Target, a protein containing a translation elongation factor EFTu/EF1A C-terminal domain: MSKMDDFQGDQRRLLREMLTSGEPHFEVRLTLVKTEEGGRQGRIVHGYRPQLWIGQRLASGDMIHWDSRLYPRSDRGIKPGETGKALMFLLSLPSAVLQVGEHLEFYEGRRRVAIGEVLSAVNLP

Starting design, a 63-residue minibinder: MNYSPEQQALLDLFHEVAEEVIGEQQAAAERRGEPFDLAEAKRRYEPDYRFYAPYVQRMFAEQ

In silico complex, binder last:
Amino acid sequence: MSKMDDFQGDQRRLLREMLTSGEPHFEVRLTLVKTEEGGRQGRIVHGYRPQLWIGQRLASGDMIHWDSRLYPRSDRGIKPGETGKALMFLLSLPSAVLQVGEHLEFYEGRRRVAIGEVLSAVNLP
Amino acid sequence: MNYSPEQQALLDLFHEVAEEVIGEQQAAAERRGEPFDLAEAKRRYEPDYRFYAPYVQRMFAEQ
């Protein structure tokens, strides 16, 4: 019972963010960069907030990053070097910019921490 | 259609939270003196439910 109550509390938080964000939702496949290859020291878990790069640059050559929020499908999260599925919310990028199959890179500052692919989008038929 | 009790509780939680958010929207509209279309507000969350329901199914399938 208490484990389910804790899990429902986490799900309530996810639902509040989803229903109040006004931003598009996607399912993505993520592969985290291995720690020894410059990735994170630890796993990512629900609510992880990396910077998303989809190949866009300013005229200066600087990368254009977008705020994202990731929710791994597994309640264990995703470890460096692993591949897993996650929900992705984009906090500032219109959904029309991303398509199924889009290649994604995720950053913490200048450090690339994951690559990914859009598997599906929440588009009404 | 064949959800476990745990899955159904999370789907019910979706509706609970959606109603909370709608209530907040309604209260905000009243404070502004603006009309509020409750039925349209409810319809606005159908895409989110279609996204969330399959997520709920797959989550417990991994356990």

The site combined a target helix, running from Met4 to Thr20, with neighbouring strands and loops. The helix presented nonpolar Met4, Phe7, Leu15, Met18 and Leu19 alongside Gln11, Arg12 and Arg16. The adjoining target surface carried hydrophobic Phe26, Leu87 and Val122 and charged Glu27, Arg73 and Asp75. Binder helix 1 lay along the target helix, while helix 2 reached across to the strands and led into a C-terminal loop.

All structures and binding outcomes described here were computed, not measured. Each step introduced substitutions into the best design so far, termed the parent sequence.

## Step 1: L13S/E16Y/E20Y

Predicted engagement of the target by the L13S/E16Y/E20Y variant waned sharply. In binder helix 1, Leu13 had rested against target Gln11, Arg12 and Leu15, while Glu16 and Glu20 had formed salt bridges with target Arg12. The variant could not be placed reliably. Lost packing or reduced negative charge may have contributed.

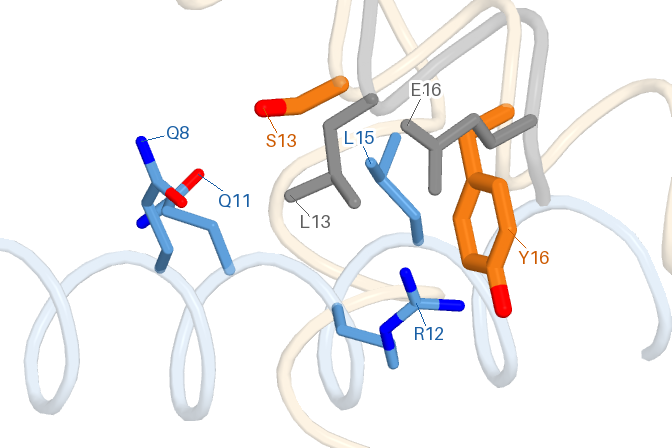
L13S and E16Y overlaid on the parent pose near target Gln11, Arg12 and Leu15, with old side chains gray, new ones orange and target residues blue. Each close-up shows one of several predicted models, with close polar atoms joined by dashes; only those that persist from model to model count as bonds in the text.

## Step 2: F51M

Swapping in F51M left the design a weaker predicted binder. Phe51, in binder helix 2, had covered target Phe26, Leu87 and Val122. Methionine is also hydrophobic, though more flexible, and without a dependable model of the complex the cause remained unclear.

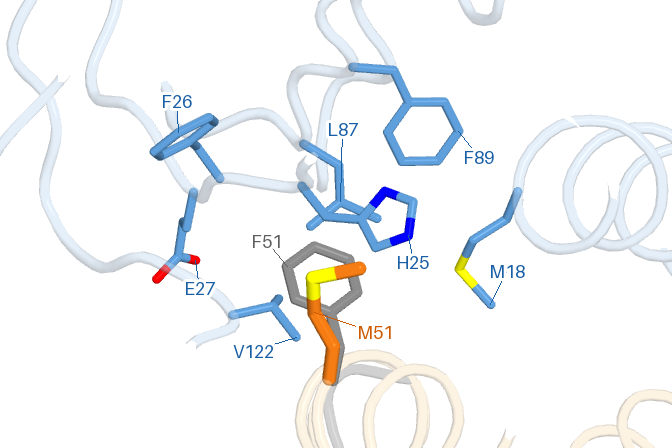
F51M overlaid on the parent pose near target Phe26, Leu87 and Val122.

## Step 3: L13M/E62Y

With L13M/E62Y, the binder ended up much weaker in the prediction. Binder Leu13 had sat against the target helix, whereas Glu62, in the terminal loop, had only grazed target Ser74. No clear binding mode emerged. Branched leucine may fit the helix better than methionine, but an effect of the tyrosine could not be excluded.

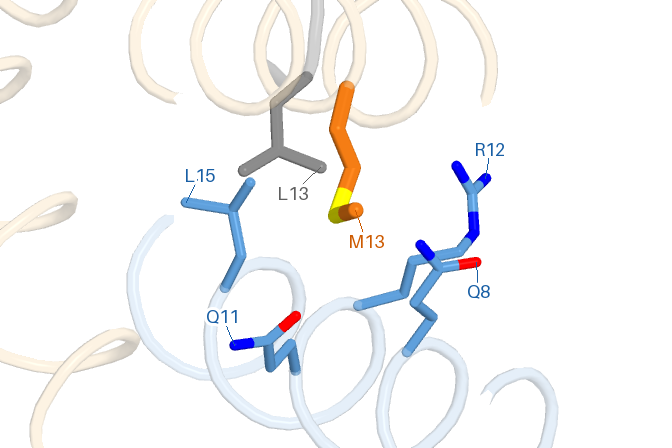
L13M beside target Gln8, Gln11, Arg12 and Leu15.

## Step 4: E6Q/E16M

Modelled engagement by the E6Q/E16M variant fell steeply. In helix 1, binder Glu6 had contacted target Met4, and binder Glu16 had paired with target Arg12. Both substitutions removed negative charge, but the variant's placement was too uncertain to assign the loss to either.

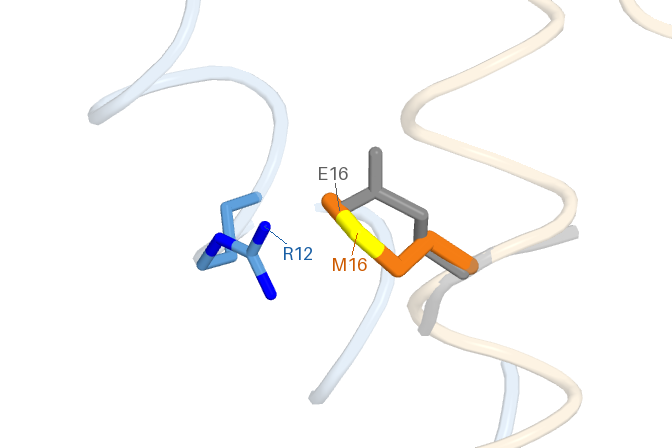
E16M superimposed on the parent pose beside target Arg12.

## Step 5: E6Y/F14Y/R58A

Introducing E6Y/F14Y/R58A weakened predicted binding. Binder Glu6 had touched target Met4, and binder Phe14 had lain against target Leu15, Met18 and Leu19. Binder Arg58 had formed a salt bridge with target Glu27, close to the like charges of target Arg73 and Lys85. A hydroxyl at position 14 might be poorly accommodated among nonpolar residues, although no reliable complex was available to support this.

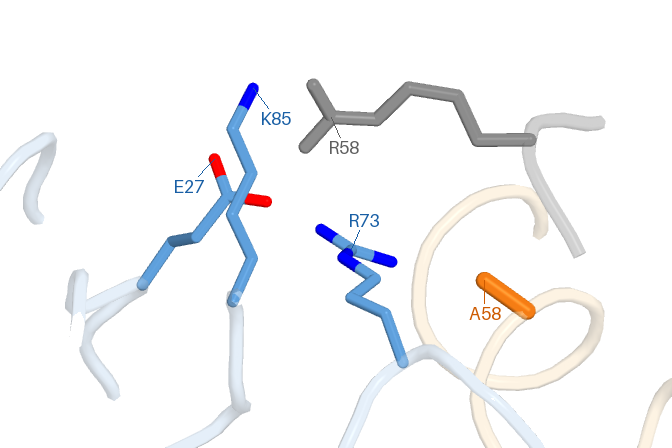
R58A overlaid on the parent pose near target Glu27, Arg73 and Lys85.

## Step 6: L10M/Y45F/R58G

With L10M/Y45F/R58G, the design became a stronger predicted binder and replaced the starting design as the parent sequence. In helix 1, binder Met10 kept leucine's contacts with target Phe7 and Gln11 and exchanged target Met4 for Gln8. In helix 2, binder Phe45 met target Leu19 as tyrosine had. Binder Gly58 gave up the salt bridge to target Glu27 but removed a positive charge near target Arg73 and Lys85, possibly easing repulsion.

Elsewhere, binder Phe60 gained packing against target Met4 and Phe7, while the losses included a hydrogen bond from binder Gln63 to target Asp75. No single substitution could be credited.

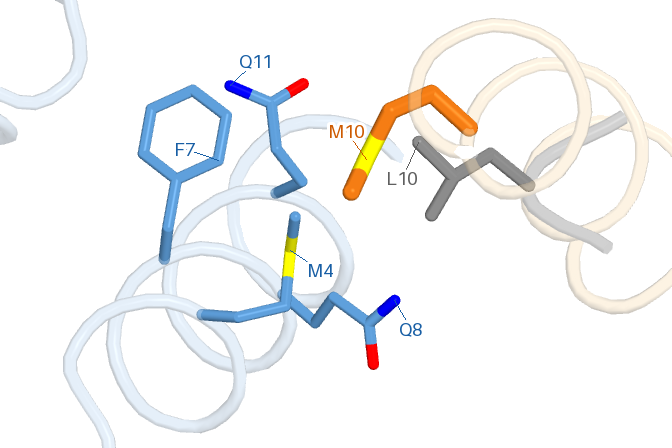
L10M among target Met4, Phe7, Gln8 and Gln11.

## Step 7: F51M/P54R

Predicted engagement by the F51M/P54R variant intensified greatly, and both helix 2 substitutions were carried forward. Binder Met51 retained the parent's contacts with target His25, Phe26, Leu87 and Val122, lost target Met18 and Glu27, and reached target Ser120 and Ala121. Binder Pro54 had only brushed target Arg73, whereas arginine formed a salt bridge with target Glu27 and a hydrogen bond to Ser120. Binder Tyr55 also gained a hydrogen bond to target His46.

F51M alone had been unfavourable in step 2, suggesting that the benefit came from the arginine or from the combination. The parent sequence had also changed, so neither effect was isolated.

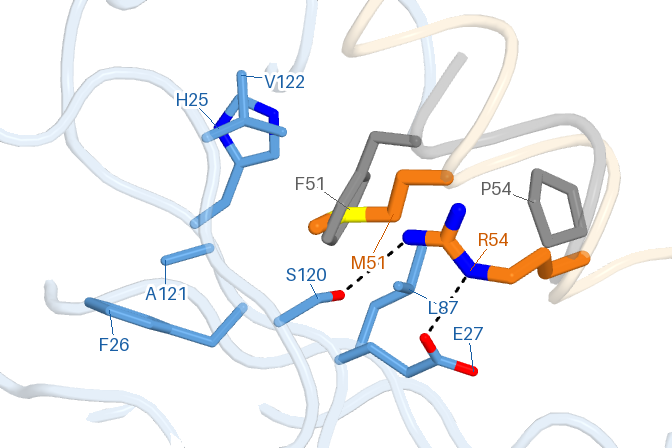
F51M and P54R with target Phe26, Glu27, Leu87, Ser120 and Val122.

## Step 8: Y55N/F60E

Swapping in Y55N/F60E left a far weaker predicted binder. In helix 2, binder Tyr55 had hydrogen-bonded to target Gln11, His46 and the Pro72 backbone while nestling against target Leu14, Pro72, Arg73 and Leu87. In the loop, binder Phe60 had contacted target Met4, Phe7 and Asp75. The variant had no well-defined pose. Asparagine was probably too short to replace tyrosine, and glutamate would be expected to suit neither the nonpolar residues nor the aspartate.

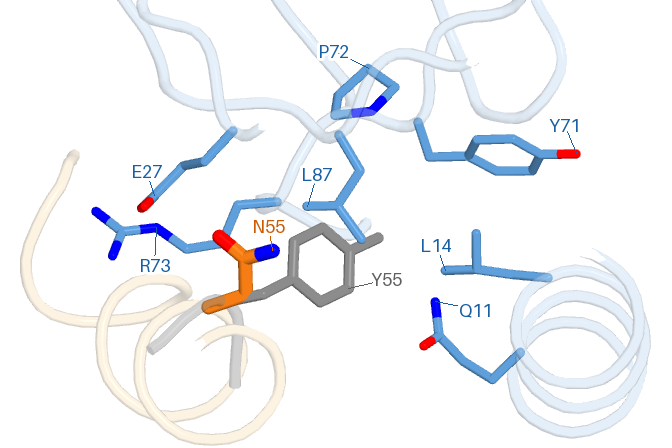
Y55N superimposed on the parent pose near target Gln11, Pro72, Arg73 and Leu87.

## Step 9: E16L

With E16L, the design was predicted to bind much like the parent sequence, which was retained. The salt bridge from binder Glu16 to target Arg12 gave way to a glancing contact, and binder Tyr52 lost its packing against target Met18. That bridge appeared dispensable, perhaps because binder Glu20 also paired with the same arginine.

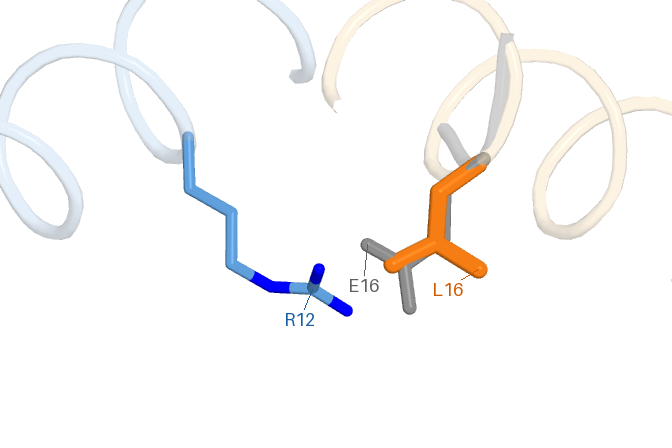
E16L beside target Arg12.

## Step 10: F14A/E20D/Y52K

Computed engagement by the F14A/E20D/Y52K variant dropped sharply. Binder Phe14 had covered target Leu15 and Leu19, and binder Glu20 had paired with target Arg12. From helix 2, binder Tyr52 had hydrogen-bonded to target Gln11 and contacted target Leu15 and Met18. No trustworthy arrangement was obtained. Removing both rings plausibly left the hydrophobic helix face poorly covered, and the shorter aspartate may have reached the arginine less easily.

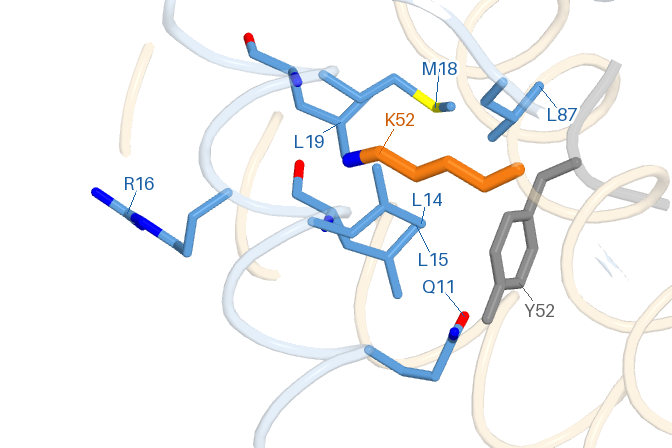
Y52K overlaid on the parent pose near target Gln11, Leu15 and Met18.

## Step 11: F14L

Introducing F14L gave an about equally good predicted binder, and the substitution was not kept. Leucine at binder position 14 maintained contact with target Leu15 but no longer reached Leu19. A smaller hydrophobic side chain thus seemed sufficient here.

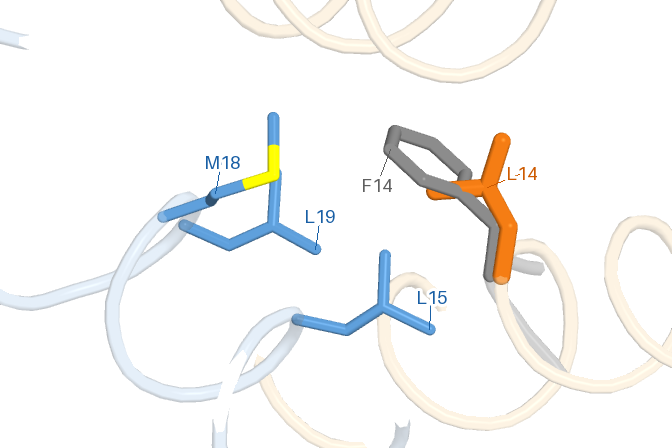
F14L beside target Leu15, Met18 and Leu19.

## Step 12: M59L

With M59L, the design ended up a much stronger predicted binder and became the parent sequence. Binder Met59, in the loop, had contacted target Phe7 and Gln11, whereas leucine contacted target Phe7 and Ser74. Binder Arg54 gained a backbone hydrogen bond to target Arg73, and binder Glu6 and Leu13 picked up target Met4 and Gln8, respectively. Binder Tyr55 lost its hydrogen bond to the target Pro72 backbone. The branched, less flexible leucine may have seated the loop and nearby helices more favourably.

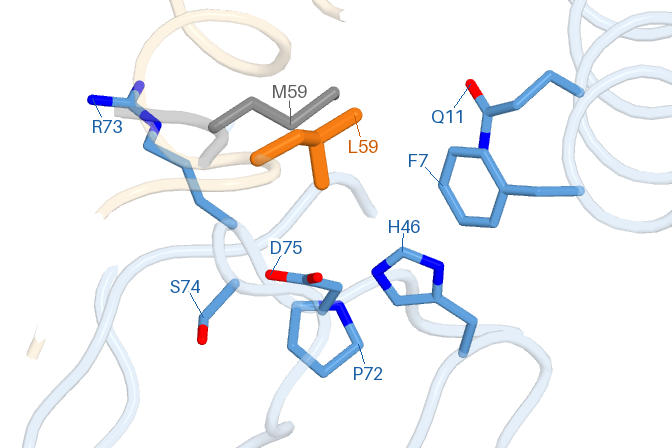
M59L with target Phe7, Gln11, Arg73 and Ser74.

## Step 13: V21A/P47S/L59E

Predicted engagement by the V21A/P47S/L59E variant waned greatly. Binder Val21 in helix 1 and Pro47 in helix 2 had rested on target Thr20 and Val122, respectively, and their replacements scarcely reached them. Binder Glu59 left target Phe7 and Ser74 for a salt bridge with target Arg29. The new charge pair apparently did not compensate for the lost packing.

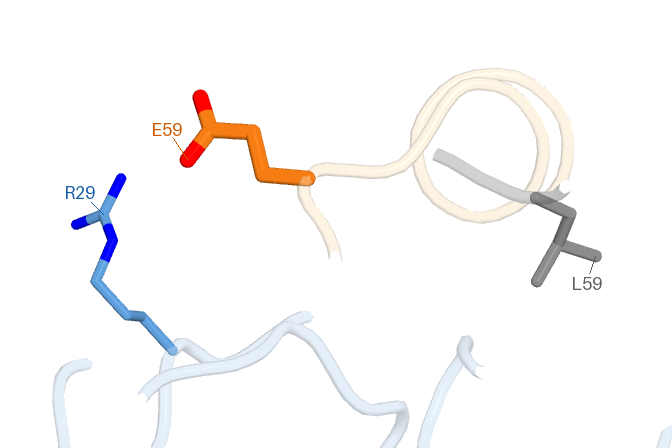
L59E beside target Arg29, with the parent binder overlaid on the new pose.

## Step 14: E16H/V17L/M51W

Swapping in E16H/V17L/M51W made modelled binding far weaker. Binder Glu16 had paired with target Arg12, binder Val17 had fitted against target Arg12, Leu15 and Arg16, and binder Met51 had occupied the strand surface. The variant could not be positioned with confidence. Given the tolerance of E16L, added bulk at position 17 or 51 seemed the likelier cause.

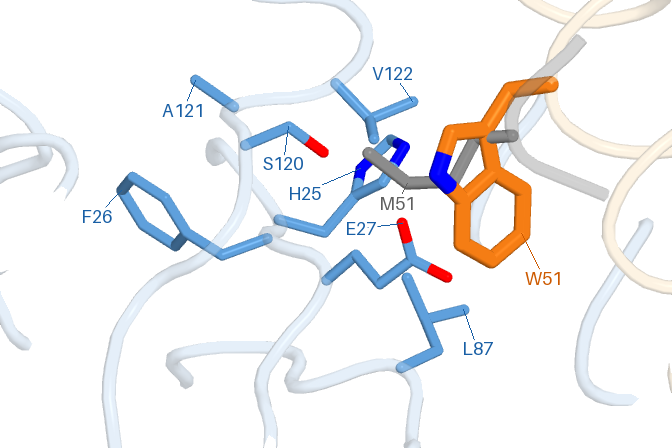
M51W with target His25, Phe26, Leu87 and Val122.

## Step 15: F14V/F60I/Q63E

With F14V/F60I/Q63E, predicted affinity ended up much lower. Binder Phe14 had contacted target Leu15 and Leu19, and binder Phe60 had lain against target Met4 and Phe7, with a backbone hydrogen bond to Asp75. Binder Gln63 had lacked a stable partner. The variant's pose was unresolved, but smaller, β-branched residues may have packed less well, and the added glutamate may have repelled target Asp75.

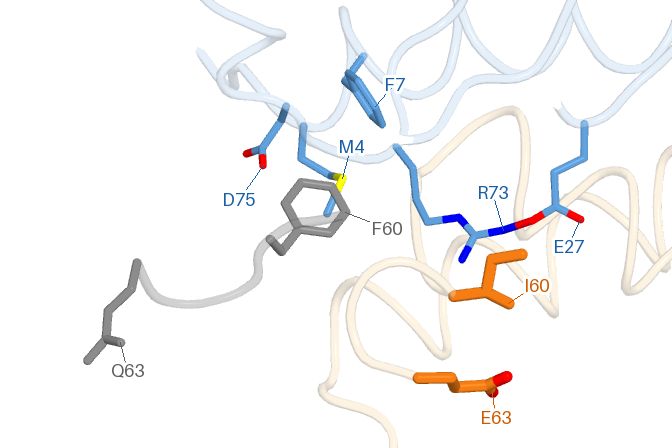
F60I and Q63E overlaid on the parent pose near target Met4, Phe7 and Asp75.

## Step 16: M51T/L59H

Computed engagement by the M51T/L59H variant declined steeply. Binder Thr51 kept target Leu87 and Val122 and gained Met18, but lost target His25, Phe26, Ser120 and Ala121. Binder His59 stayed on target Phe7 and exchanged Ser74 for Asp75. Binder Asp48 also lost its hydrogen bond to target His25. Both replacements were more polar and probably matched these largely nonpolar surfaces less well.

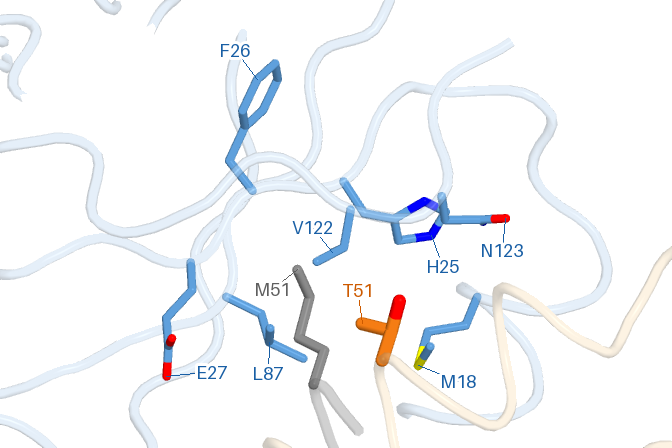
M51T with target Met18, Phe26, Leu87 and Val122.

## Step 17: V17M/P47L

Introducing V17M/P47L left a weaker predicted binder. Binder Met17 contacted target Arg12, Leu15 and Arg16 as valine had, but binder Glu20 switched from target Arg12 to Arg16, and binder Leu13 lost target Gln8. Binder Leu47 only skimmed target Val122, where proline had packed. The larger side chains may have disturbed the fit without adding useful contact.

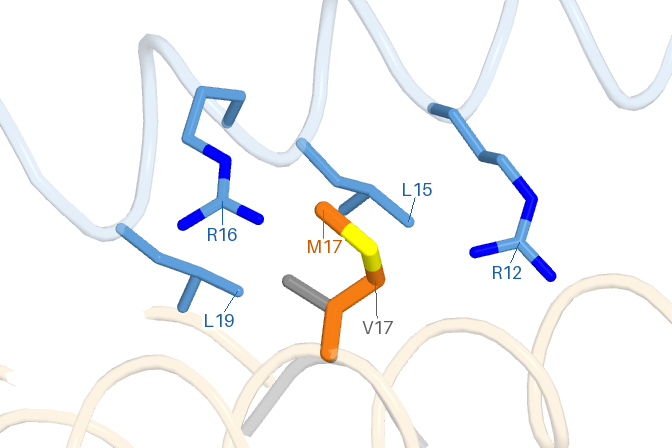
V17M among target Arg12, Leu15, Arg16 and Leu19.

## Final design and target preferences

The best design arose in step 12. It carried L10M/Y45F/F51M/P54R/R58G/M59L and was predicted to bind far better than the starting design, with a confidently modelled interface.

Final sequence: MNYSPEQQAMLDLFHEVAEEVIGEQQAAAERRGEPFDLAEAKRRFEPDYRMYARYVQGLFAEQ

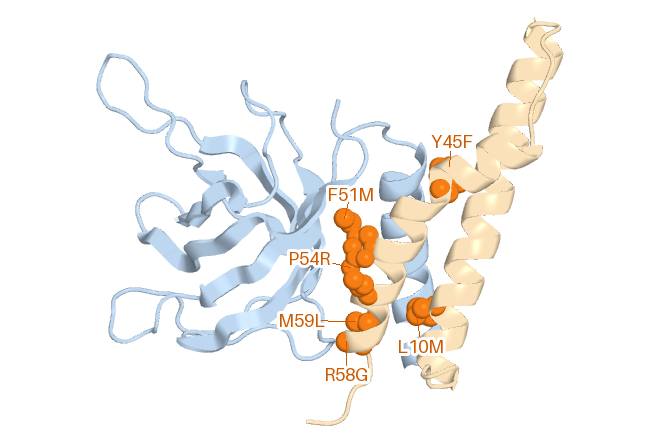
The final complex, with the target pale blue, the binder pale orange and side chains that differ from the start shown as orange spheres.

Along the target helix, the predictions favoured a hydrophobic binder face of Met10, Leu13, Val17 and phenylalanine or leucine at position 14, supported by Phe45 and Tyr52. Binder Glu20 and Glu24 complemented target Arg12 and Arg16, whereas position 16 did not require a charge.

Across the strands, they favoured binder Met51 on the hydrophobic patch when accompanied by Arg54, which paired with target Glu27. Binder Tyr55 supplied both packing and hydrogen bonds, and position 58 was uncharged beside target Arg73. Near target Phe7, the preferred loop carried Leu59, the only improvement isolated by a single substitution, together with Phe60.

The predictions disfavoured polar replacements at binder positions 13, 51 and 59, loss of the aromatic rings at 52, 55 and 60, larger residues at 17 and 47, and tryptophan at 51. These cautions came from combined substitutions and remained tentative for any one position.